User: A glutamine sits in a loop between helices of this target, an Hpt domain-containing protein from Bdellovibrionota. How does my starting nanobody meet it?

Target: MEVPEAMQTRYVERRKQDLEVCRKNLALQKFSELEKVGHQLKGNGVTFGFDDISVIGKRMEVAAAEANVHEMEKALKDLSHWVKQHLN

Starting nanobody: QVQLAESGGGLVQPGGSLRLSCSASGGVSSIGSMGWYRQAPGKQRELVASILIESGGSTNYADSVKGRFTISRDNVEKRVYLEMNNLKPEDTAVYYCNALAIKRIYWGQGTQVTVSS

Structure prediction before any mutation:
Amino acid sequence: MEVPEAMQTRYVERRKQDLEVCRKNLALQKFSELEKVGHQLKGNGVTFGFDDISVIGKRMEVAAAEANVHEMEKALKDLSHWVKQHLN
Amino acid sequence: QVQLAESGGGLVQPGGSLRLSCSASGGVSSIGSMGWYRQAPGKQRELVASILIESGGSTNYADSVKGRFTISRDNVEKRVYLEMNNLKPEDTAVYYCNALAIKRIYWGQGTQVTVSS
């Protein structure tokens, strides 16, 4: 399904906001908040045709449930790269 | 590696107070935050309070302890405290200190807190 350009722009901007909030939540060990965002990305990535976002979301959800900081940092790094690739 | 040592647990009557202490040693320069979690029998481990070790010292508290518990720090010695007031039987749990480093969370062995008549 092709997503209109304006919707894609809004989707990417929200992921940029998610990234910023997630880094703050990780610093304060708010793993339940990280799990919520992971769950949301897992679902909405498929809806918007961004399977890589759904994969990142699942990784975040699992990492948060296990308090796995290393895997969370890796997932957030991948989210950061995704956002940079799509802001143009 | 980071090693964590908790102290200050014990038995207290409802309405009483306890102060938990946790000191970090080893590779402490990489610690960004420290916190307290608790686990009651048959329940999942839950966050009680956390504090950034950086300047500013932002804190976070579980709703169930807000206004009763206070987390604080001594950045010189990489030590945090949990001051627990107006304790209730539902606060009974093993309390664990933790430390969040860049790529890893470290846990102490836990200290028992029992609130009972």
């Amino acid at each position: 399904m092709e997503v209109p350009e304006a919707m894609q722009t809004r989707y990417v901007e929200r992921r940029k906001q998610d990234l910023e909030v997630c880094r703050k939540n990780l610093a304060l060990q708010k793993f339940s908040e990280l799990e919520k965002v992971g769950h949301q990305l897992k679902g909405n990535g498929v809806t918007f045709g961004f399977d890589d976002i759904s994969v990142i979301g699942k990784r975040m959800e699992v990492a948060a449930a296990e308090a796995n900081v290393h895997e969370m940092e890796k997932a957030l790094k991948d989210l950061s790269h995704w956002v940079k690739q799509h802001l143009n | 590696q980071v090693q964590l040592a908790e102290s200050g647990g014990g038995l207290v009557q409802p309405g009483g107070s306890l102060r938990l202490s946790c000191s970090a040693s080893g590779g402490v320069s990489s610690i960004g935050s420290m916190g307290w979690y608790r686990q009651a029998p048959g329940k999942q481990r839950e966050l009680v309070a956390s504090i950034l070790i950086e300047s500013g010292g932002s804190t976070n508290y579980a709703d169930s302890v807000k206004g009763r518990f206070t987390i604080s720090r001594d950045n010189v010695e990489k030590r945090v405290y949990l001051e627990m007031n107006n304790l209730k039987p539902e606060d009974t749990a093993v309390y664990y200190c933790n430390a969040l480093a860049i790529k890893r969370i470290y846990w102490g062995q836990g200290t028992q807190v029992t609130v009972s008549s």

Reply: That is the target's Gln29, which forms hydrogen bonds with the binder's Ser33, Tyr37 and Asn98. Around it, the binder touches target residues Ala27, Leu28, Lys30, Phe31 and Val69. Numbering is sequential along each chain, with no antibody scheme applied. All the structures are computer models, and the effects on binding are predicted from them rather than measured.

User: Every change is to the binder, and is compared with the baseline, the best design so far. Ser58 in CDR2 grazes the target's Leu28. What is the predicted verdict on S58T: tighter, looser or the same?

Reply: About the same, so the baseline stays. Threonine keeps the hydroxyl and adds a methyl, but still only brushes Leu28, probably too lightly to matter.

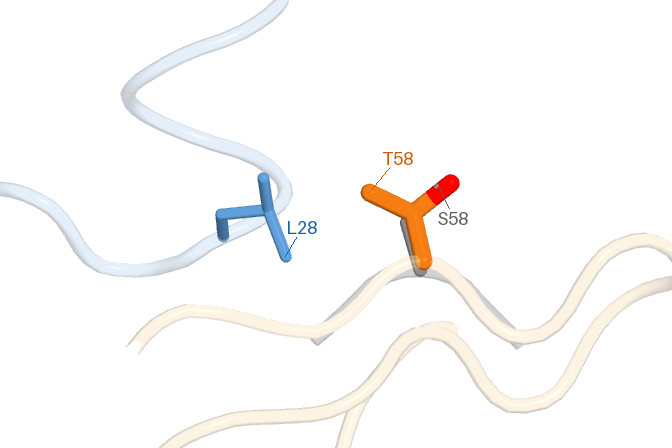
S58T beside Leu28, with the old side chain in gray, the new one in orange and target residues in blue. Throughout, dashed lines are the polar contacts of just the one model drawn; a bond that most other predictions lack is treated as absent in the text.

User: Leu100 in CDR3 rests against the target's Ala27, Gln29 and Val69. L100G: keep or toss?

Reply: Toss; predicted binding worsens. The model finds no reliable placement for this design. Glycine removes a side chain that bridges three target residues, and may also make the loop floppier.

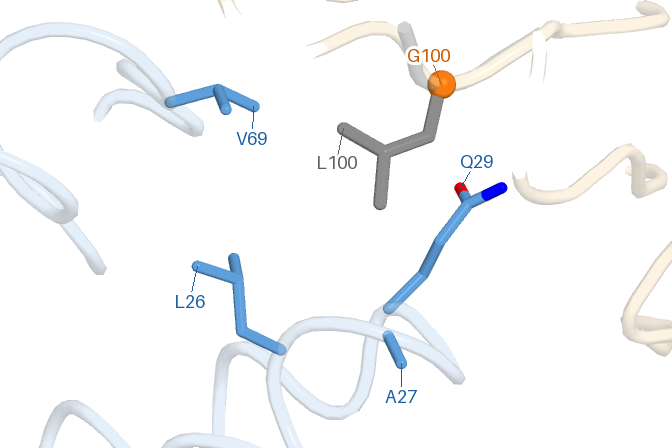
L100G laid onto the earlier pose, with the target's Leu26, Ala27, Gln29 and Val69.

User: Ser50 in CDR2 hydrogen-bonds to the backbone of the target's Leu28. Should S50E count as a gain-of-binding variant?

Reply: No, it is predicted to lose binding, and its pose is uncertain. Glutamate is longer and charged, and cannot donate a hydrogen bond as a hydroxyl does, so it probably fits poorly this close to the target's backbone.

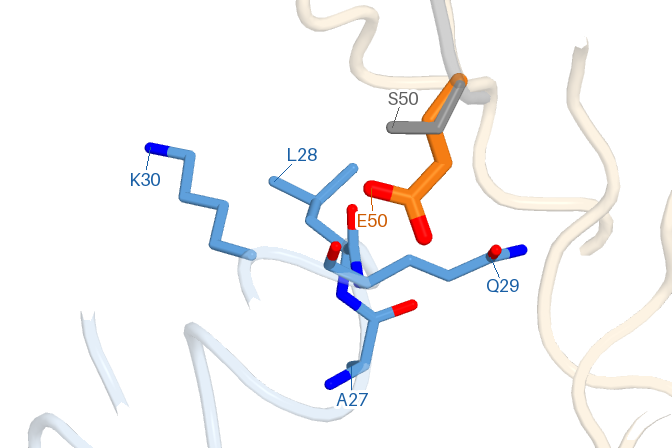
S50E laid onto the earlier pose, near the target's Ala27, Leu28, Gln29 and Lys30.

User: Gly35 in CDR1 just reaches the target's Gln29. I'm curious whether G35H holds the target more firmly than the baseline does.

Reply: No, less firmly, by prediction. No dependable complex emerges. Having no side chain, glycine may leave room for Gln29 that a histidine ring would take away.

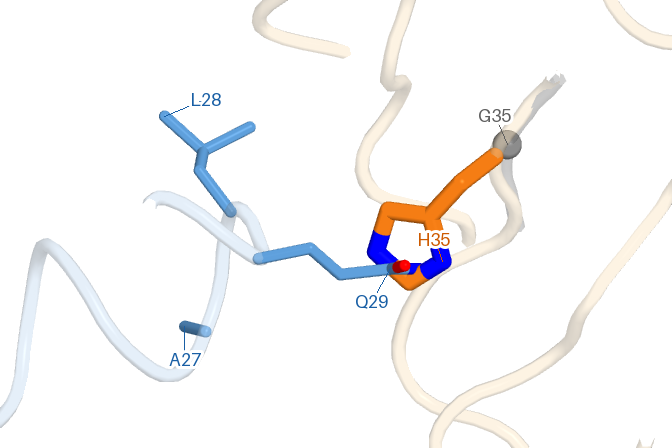
G35H laid onto the earlier pose, with the target's Ala27, Leu28 and Gln29.

User: Asn98 in CDR3 hydrogen-bonds to the target's Gln29. If we make N98Q, do we lose affinity?

Reply: Yes, predicted affinity falls, and the binder's placement becomes doubtful. Glutamine offers the same amide on a chain one carbon longer, which may push it out of position for that bond.

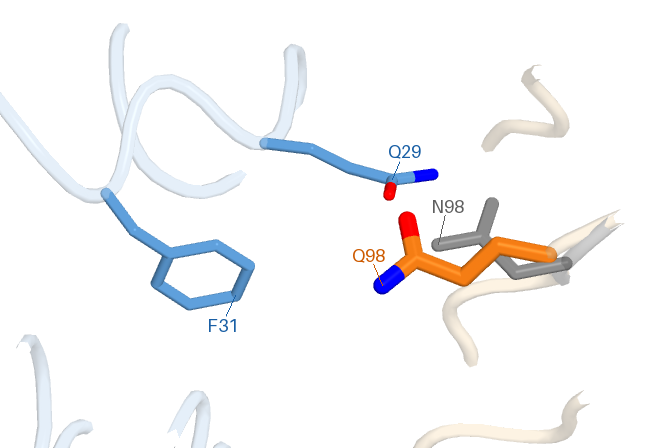
N98Q laid onto the earlier pose, near the target's Gln29 and Phe31.

User: Back to Gly35 and its faint contact with the target's Gln29. Is G35V tighter, looser or the same?

Reply: Looser, the model predicts, with no trustworthy pose. Valine is smaller than histidine, but it branches right next to the backbone and could still crowd Gln29.

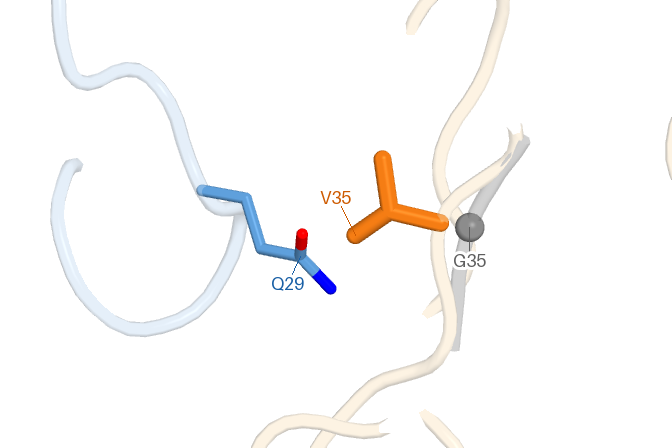
G35V laid onto the earlier pose, beside the target's Gln29.

User: L100F puts a ring where leucine meets the target's Ala27, Gln29 and Val69. Keep or toss?

Reply: Toss; binding is expected to worsen. The pose is too uncertain to read contacts from, so the cause is unclear. Extra hydrophobic surface alone does not seem to be enough here.

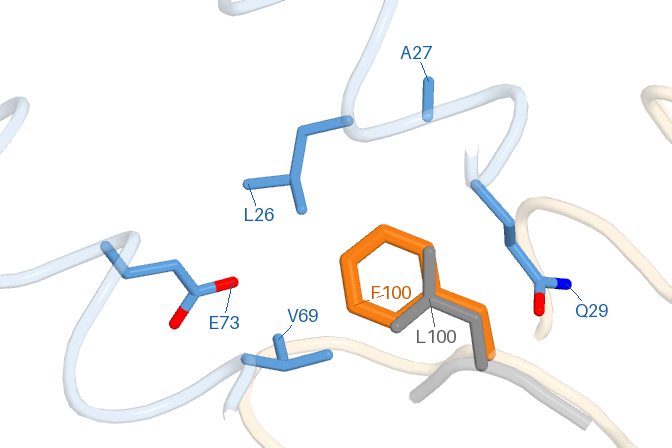
L100F with the target's Leu26, Ala27, Gln29, Val69 and Glu73.

User: Ser33 in CDR1 hydrogen-bonds to both the target's Gln29 and the backbone of its Ala27. Is S33A a gain-of-binding variant?

Reply: No, it loses binding in the prediction, and has no settled pose. Alanine is serine without the hydroxyl, which suggests that this group's hydrogen bonds help anchor the binder.

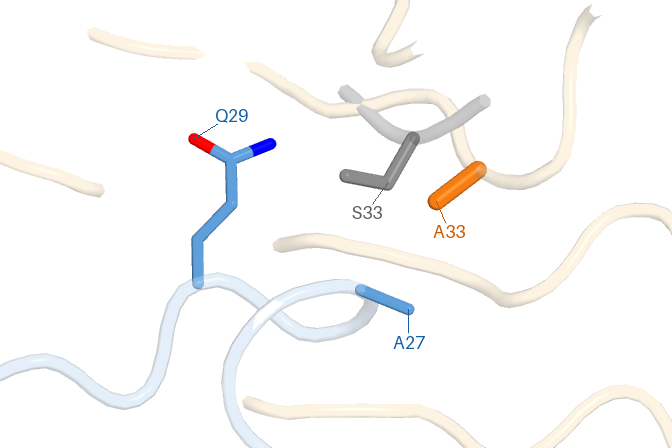
S33A beside the target's Ala27 and Gln29.

User: Arg104 in CDR3 skims the target's Val69. Does R104F leave the target more firmly bound?

Reply: Yes, more firmly in the model, and this design becomes the baseline. Phe104 also only skims Val69, so the contacts don't explain the gain. Replacing a flexible, charged side chain with a ring might help shape the loop.

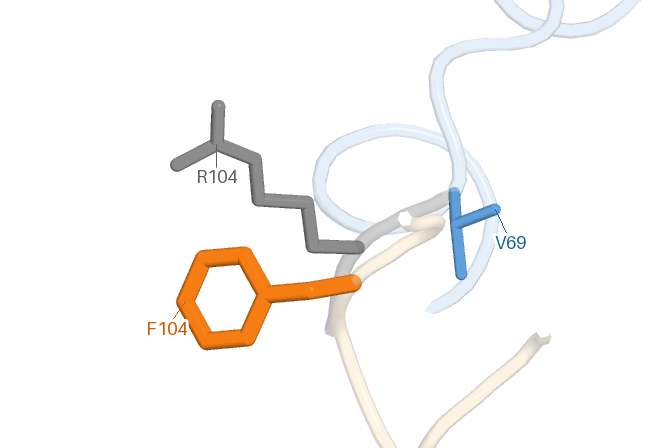
R104F near the target's Val69.

User: With Phe104 carried forward, take Ser33 again, the partner of the target's Ala27 and Gln29. Does S33L cost affinity?

Reply: Yes, predicted affinity falls sharply, and the model cannot place the binder with confidence. Like alanine, leucine lacks the hydroxyl, and it probably adds crowding as well.

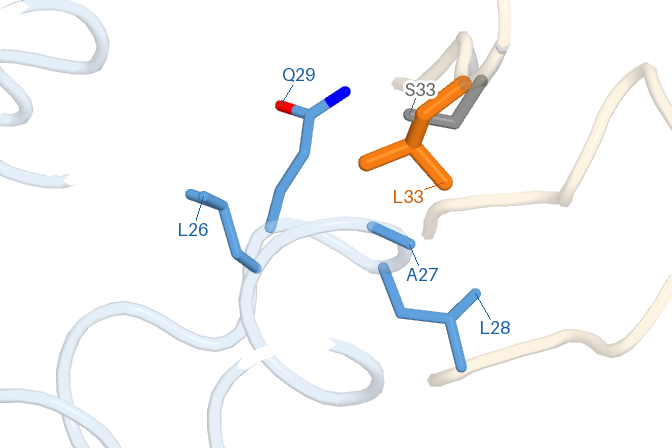
S33L laid onto the earlier pose, with the target's Leu26, Ala27, Leu28 and Gln29.

User: G35L puts leucine at the glycine bordering the target's Gln29. Tighter, looser or the same?

Reply: Much looser, by prediction, with no reliable arrangement of the complex. Histidine, valine and leucine all fare worse than glycine, which points to a lack of space whatever the side chain's chemistry.

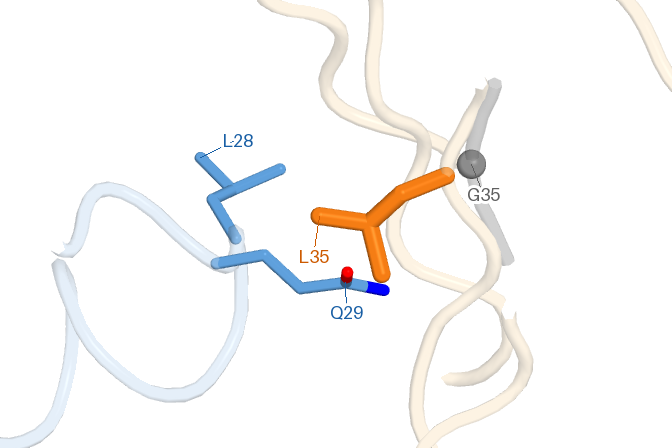
G35L laid onto the earlier pose, near the target's Leu28 and Gln29.

User: L100Y replaces the leucine lying against the target's Ala27, Gln29 and Val69. Keep or toss?

Reply: Keep; predicted binding improves, and Tyr100 joins Phe104 in the baseline. It retains those contacts, extends to the target's Leu26 and Glu73, and hydrogen-bonds to Glu73. The backbone of the binder's Lys103 also gains a bond to Glu73.

Since phenylalanine fares worse than leucine, the hydroxyl is the likely difference, giving the ring a polar tip suited to that carboxylate. The comparison is imperfect, though, because the L100F design lacks Phe104.

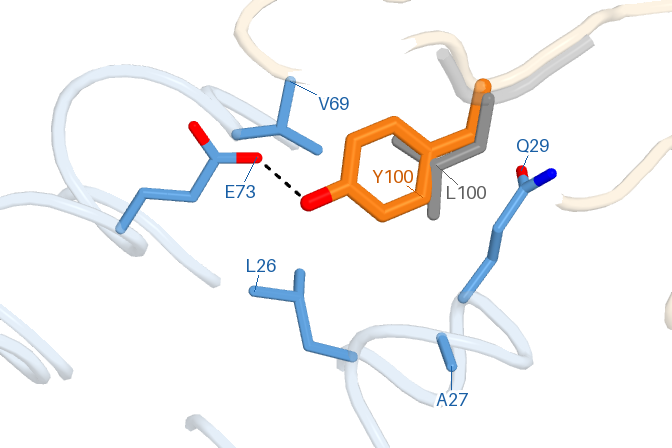
L100Y with the target's Leu26, Ala27, Gln29, Val69 and Glu73.

User: On this baseline, Asn98 still bonds to the target's Gln29. Does N98Q count as a gain of binding here?

Reply: No, it is predicted to lose a great deal. Gln98 makes no lasting contact with the target. The binder's Ser33 also loses its bond to Gln29, and Tyr100 loses contact with Leu26 and Gln29. Ser33 now leans on the target's Ala27, and the binder's Asn60 bonds to the backbone of Leu28, but these do not compensate. One extra carbon seems to upset the whole network around Gln29.

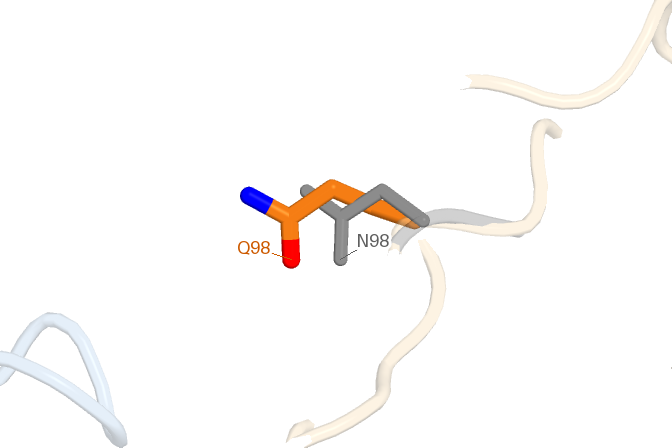
N98Q, with the old binder laid onto the new pose and no target residue close enough to be drawn.

User: Ser58 has only that light touch on the target's Leu28. Does S58V hold the target more firmly?

Reply: No, far less firmly in the prediction, and the pose is unreliable. So faint a contact doesn't explain this. Threonine has much the same shape as valine and is tolerated on the starting design, so the hydroxyl may matter, perhaps to the binder's own structure.

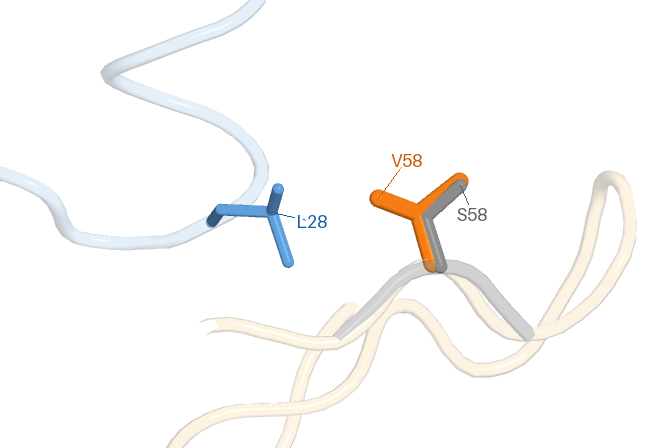
S58V laid onto the earlier pose, beside the target's Leu28.

User: Ser50 now lies against the target's Leu28 as well as bonding to its backbone. If we make S50T, do we lose affinity?

Reply: No, predicted affinity is about the same, and the baseline keeps serine. Thr50 preserves both interactions and also touches the target's Gln29, as does the binder's Leu47, with no clear benefit. Set beside the glutamate result, this suggests that a short side chain with a hydroxyl is what counts.

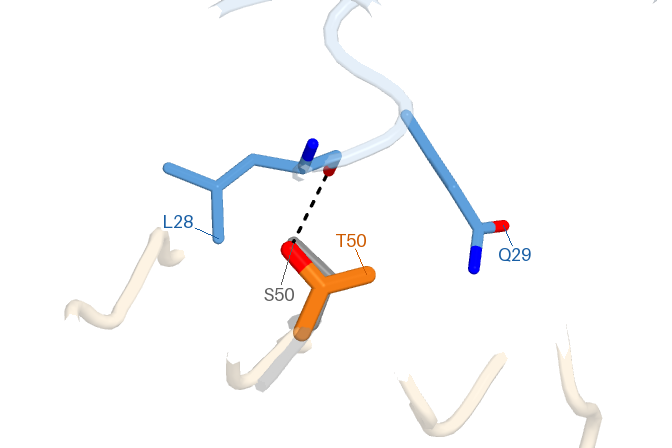
S50T with the target's Leu28 and Gln29.

User: Lys103 in CDR3 lies along the target's His70, and its backbone bonds to Glu73. What is the verdict on K103T?

Reply: Predicted binding is much looser, with no convincing pose. Threonine is probably too short to replace lysine's contact with His70. Its branching could also bend the backbone away from Glu73, and it removes a positive charge near that acidic residue.

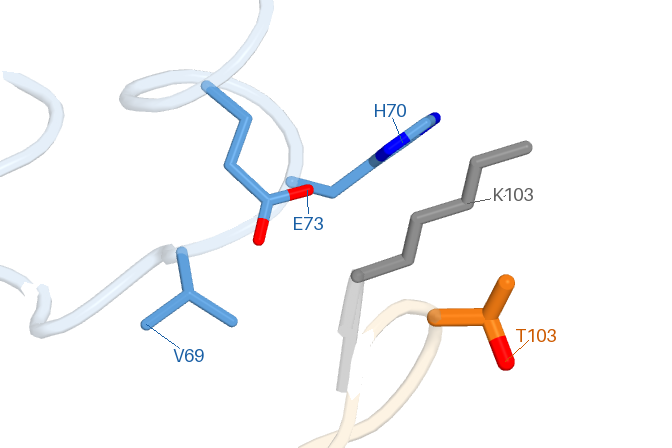
K103T laid onto the earlier pose, with the target's Val69, His70 and Glu73.

User: Leu52 in CDR2 sits against the target's Ala27 and Leu28. L52F: keep or toss?

Reply: Toss; modelled binding worsens greatly, and the binder's position is left in doubt. Both side chains are hydrophobic, so shape is the likely problem: a broad, rigid ring may not settle where leucine does.

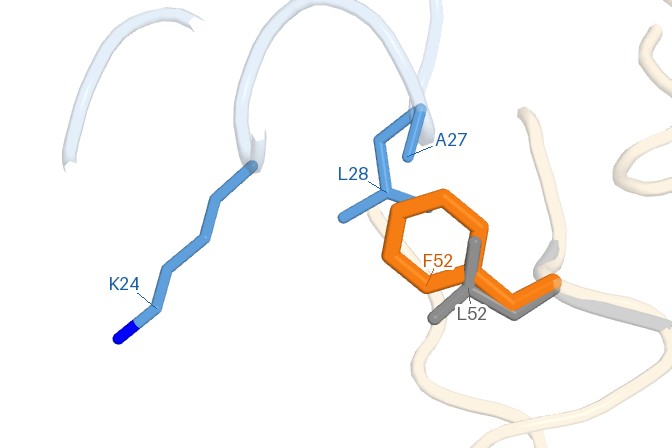
L52F laid onto the earlier pose, near the target's Lys24, Ala27 and Leu28.

User: Ile105 in CDR3 contacts the target's Phe31 and Val69. Should I105L count as a gain-of-binding variant?

Reply: Yes, it is predicted to gain binding, so Leu105 joins Tyr100 and Phe104 in the baseline. It touches the same two residues, so no new contact accounts for the gain. Leucine is the same size but branches farther from the backbone, which may fit this hydrophobic patch better.

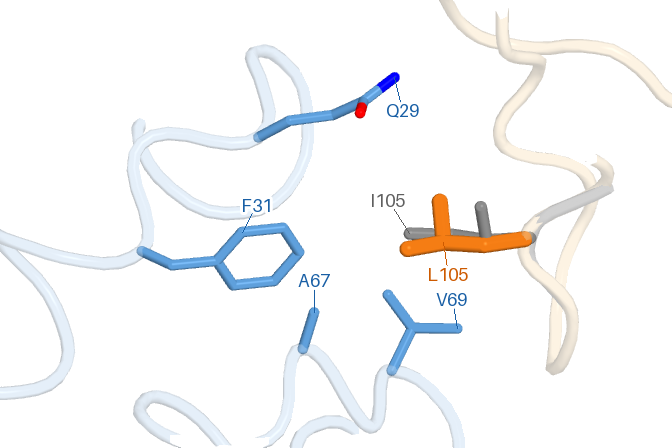
I105L with the target's Gln29, Phe31, Ala67 and Val69.

User: Ser55 in CDR2 has no consistent contact with the target. Does S55G make the hold any firmer?

Reply: No, it is predicted to be about as firm, so serine stays. Gly55 makes no consistent contact either, and the position probably contributes little to the interface.

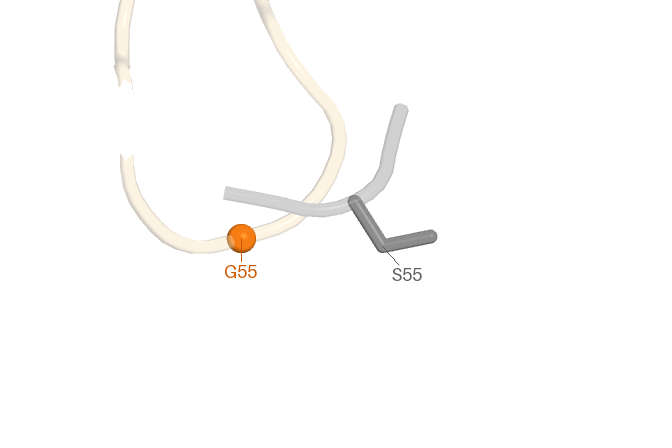
S55G, with the old binder laid onto the new pose and no target residue close enough to be drawn.

User: Which design is best overall?

Reply: The one carrying R104F, L100Y and I105L, all in CDR3. It is predicted to bind far better than the starting nanobody, though its modelled interface is only moderately certain.

Final nanobody: QVQLAESGGGLVQPGGSLRLSCSASGGVSSIGSMGWYRQAPGKQRELVASILIESGGSTNYADSVKGRFTISRDNVEKRVYLEMNNLKPEDTAVYYCNAYAIKFLYWGQGTQVTVSS

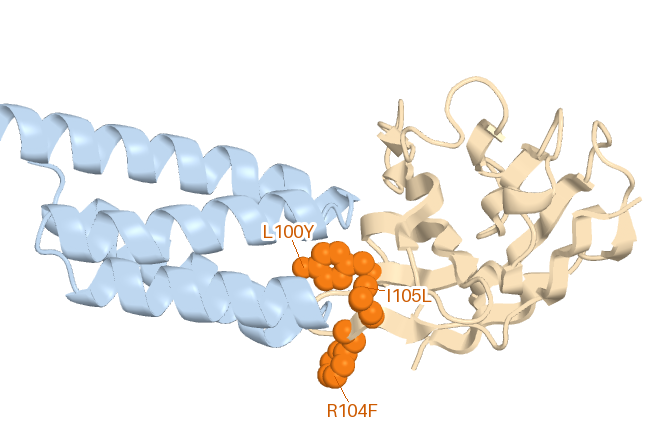
The whole final complex, with the target in pale blue, the binder in pale orange and the side chains that differ from the start as orange spheres.

User: So what does this target want from a binder?

Reply: The predictions favor a close-fitting, polar setting for the target's Gln29. The binder's Ser33, Tyr37 and Asn98 supply the hydrogen bonds, although Tyr37 is never varied, and Gly35 seems to supply the room. Next to these, they favor serine or threonine at binder position 50 to bond to the backbone of the target's Leu28, and leucine at 52 to cover Ala27 and Leu28.

In CDR3, they favor tyrosine at 100, which combines broad packing with a hydrogen bond to the target's Glu73. They also favor lysine at 103 along the target's His70, leucine at 105 against its Phe31 and Val69, and, for less clear reasons, phenylalanine at 104.

They argue against adding bulk at binder positions 35 or 52, lengthening Asn98, putting glutamate at 50, shortening Lys103 to threonine, or using glycine or phenylalanine at 100. They also disfavor removing the hydroxyl at 33 or 58, even though 58 hardly reaches the target.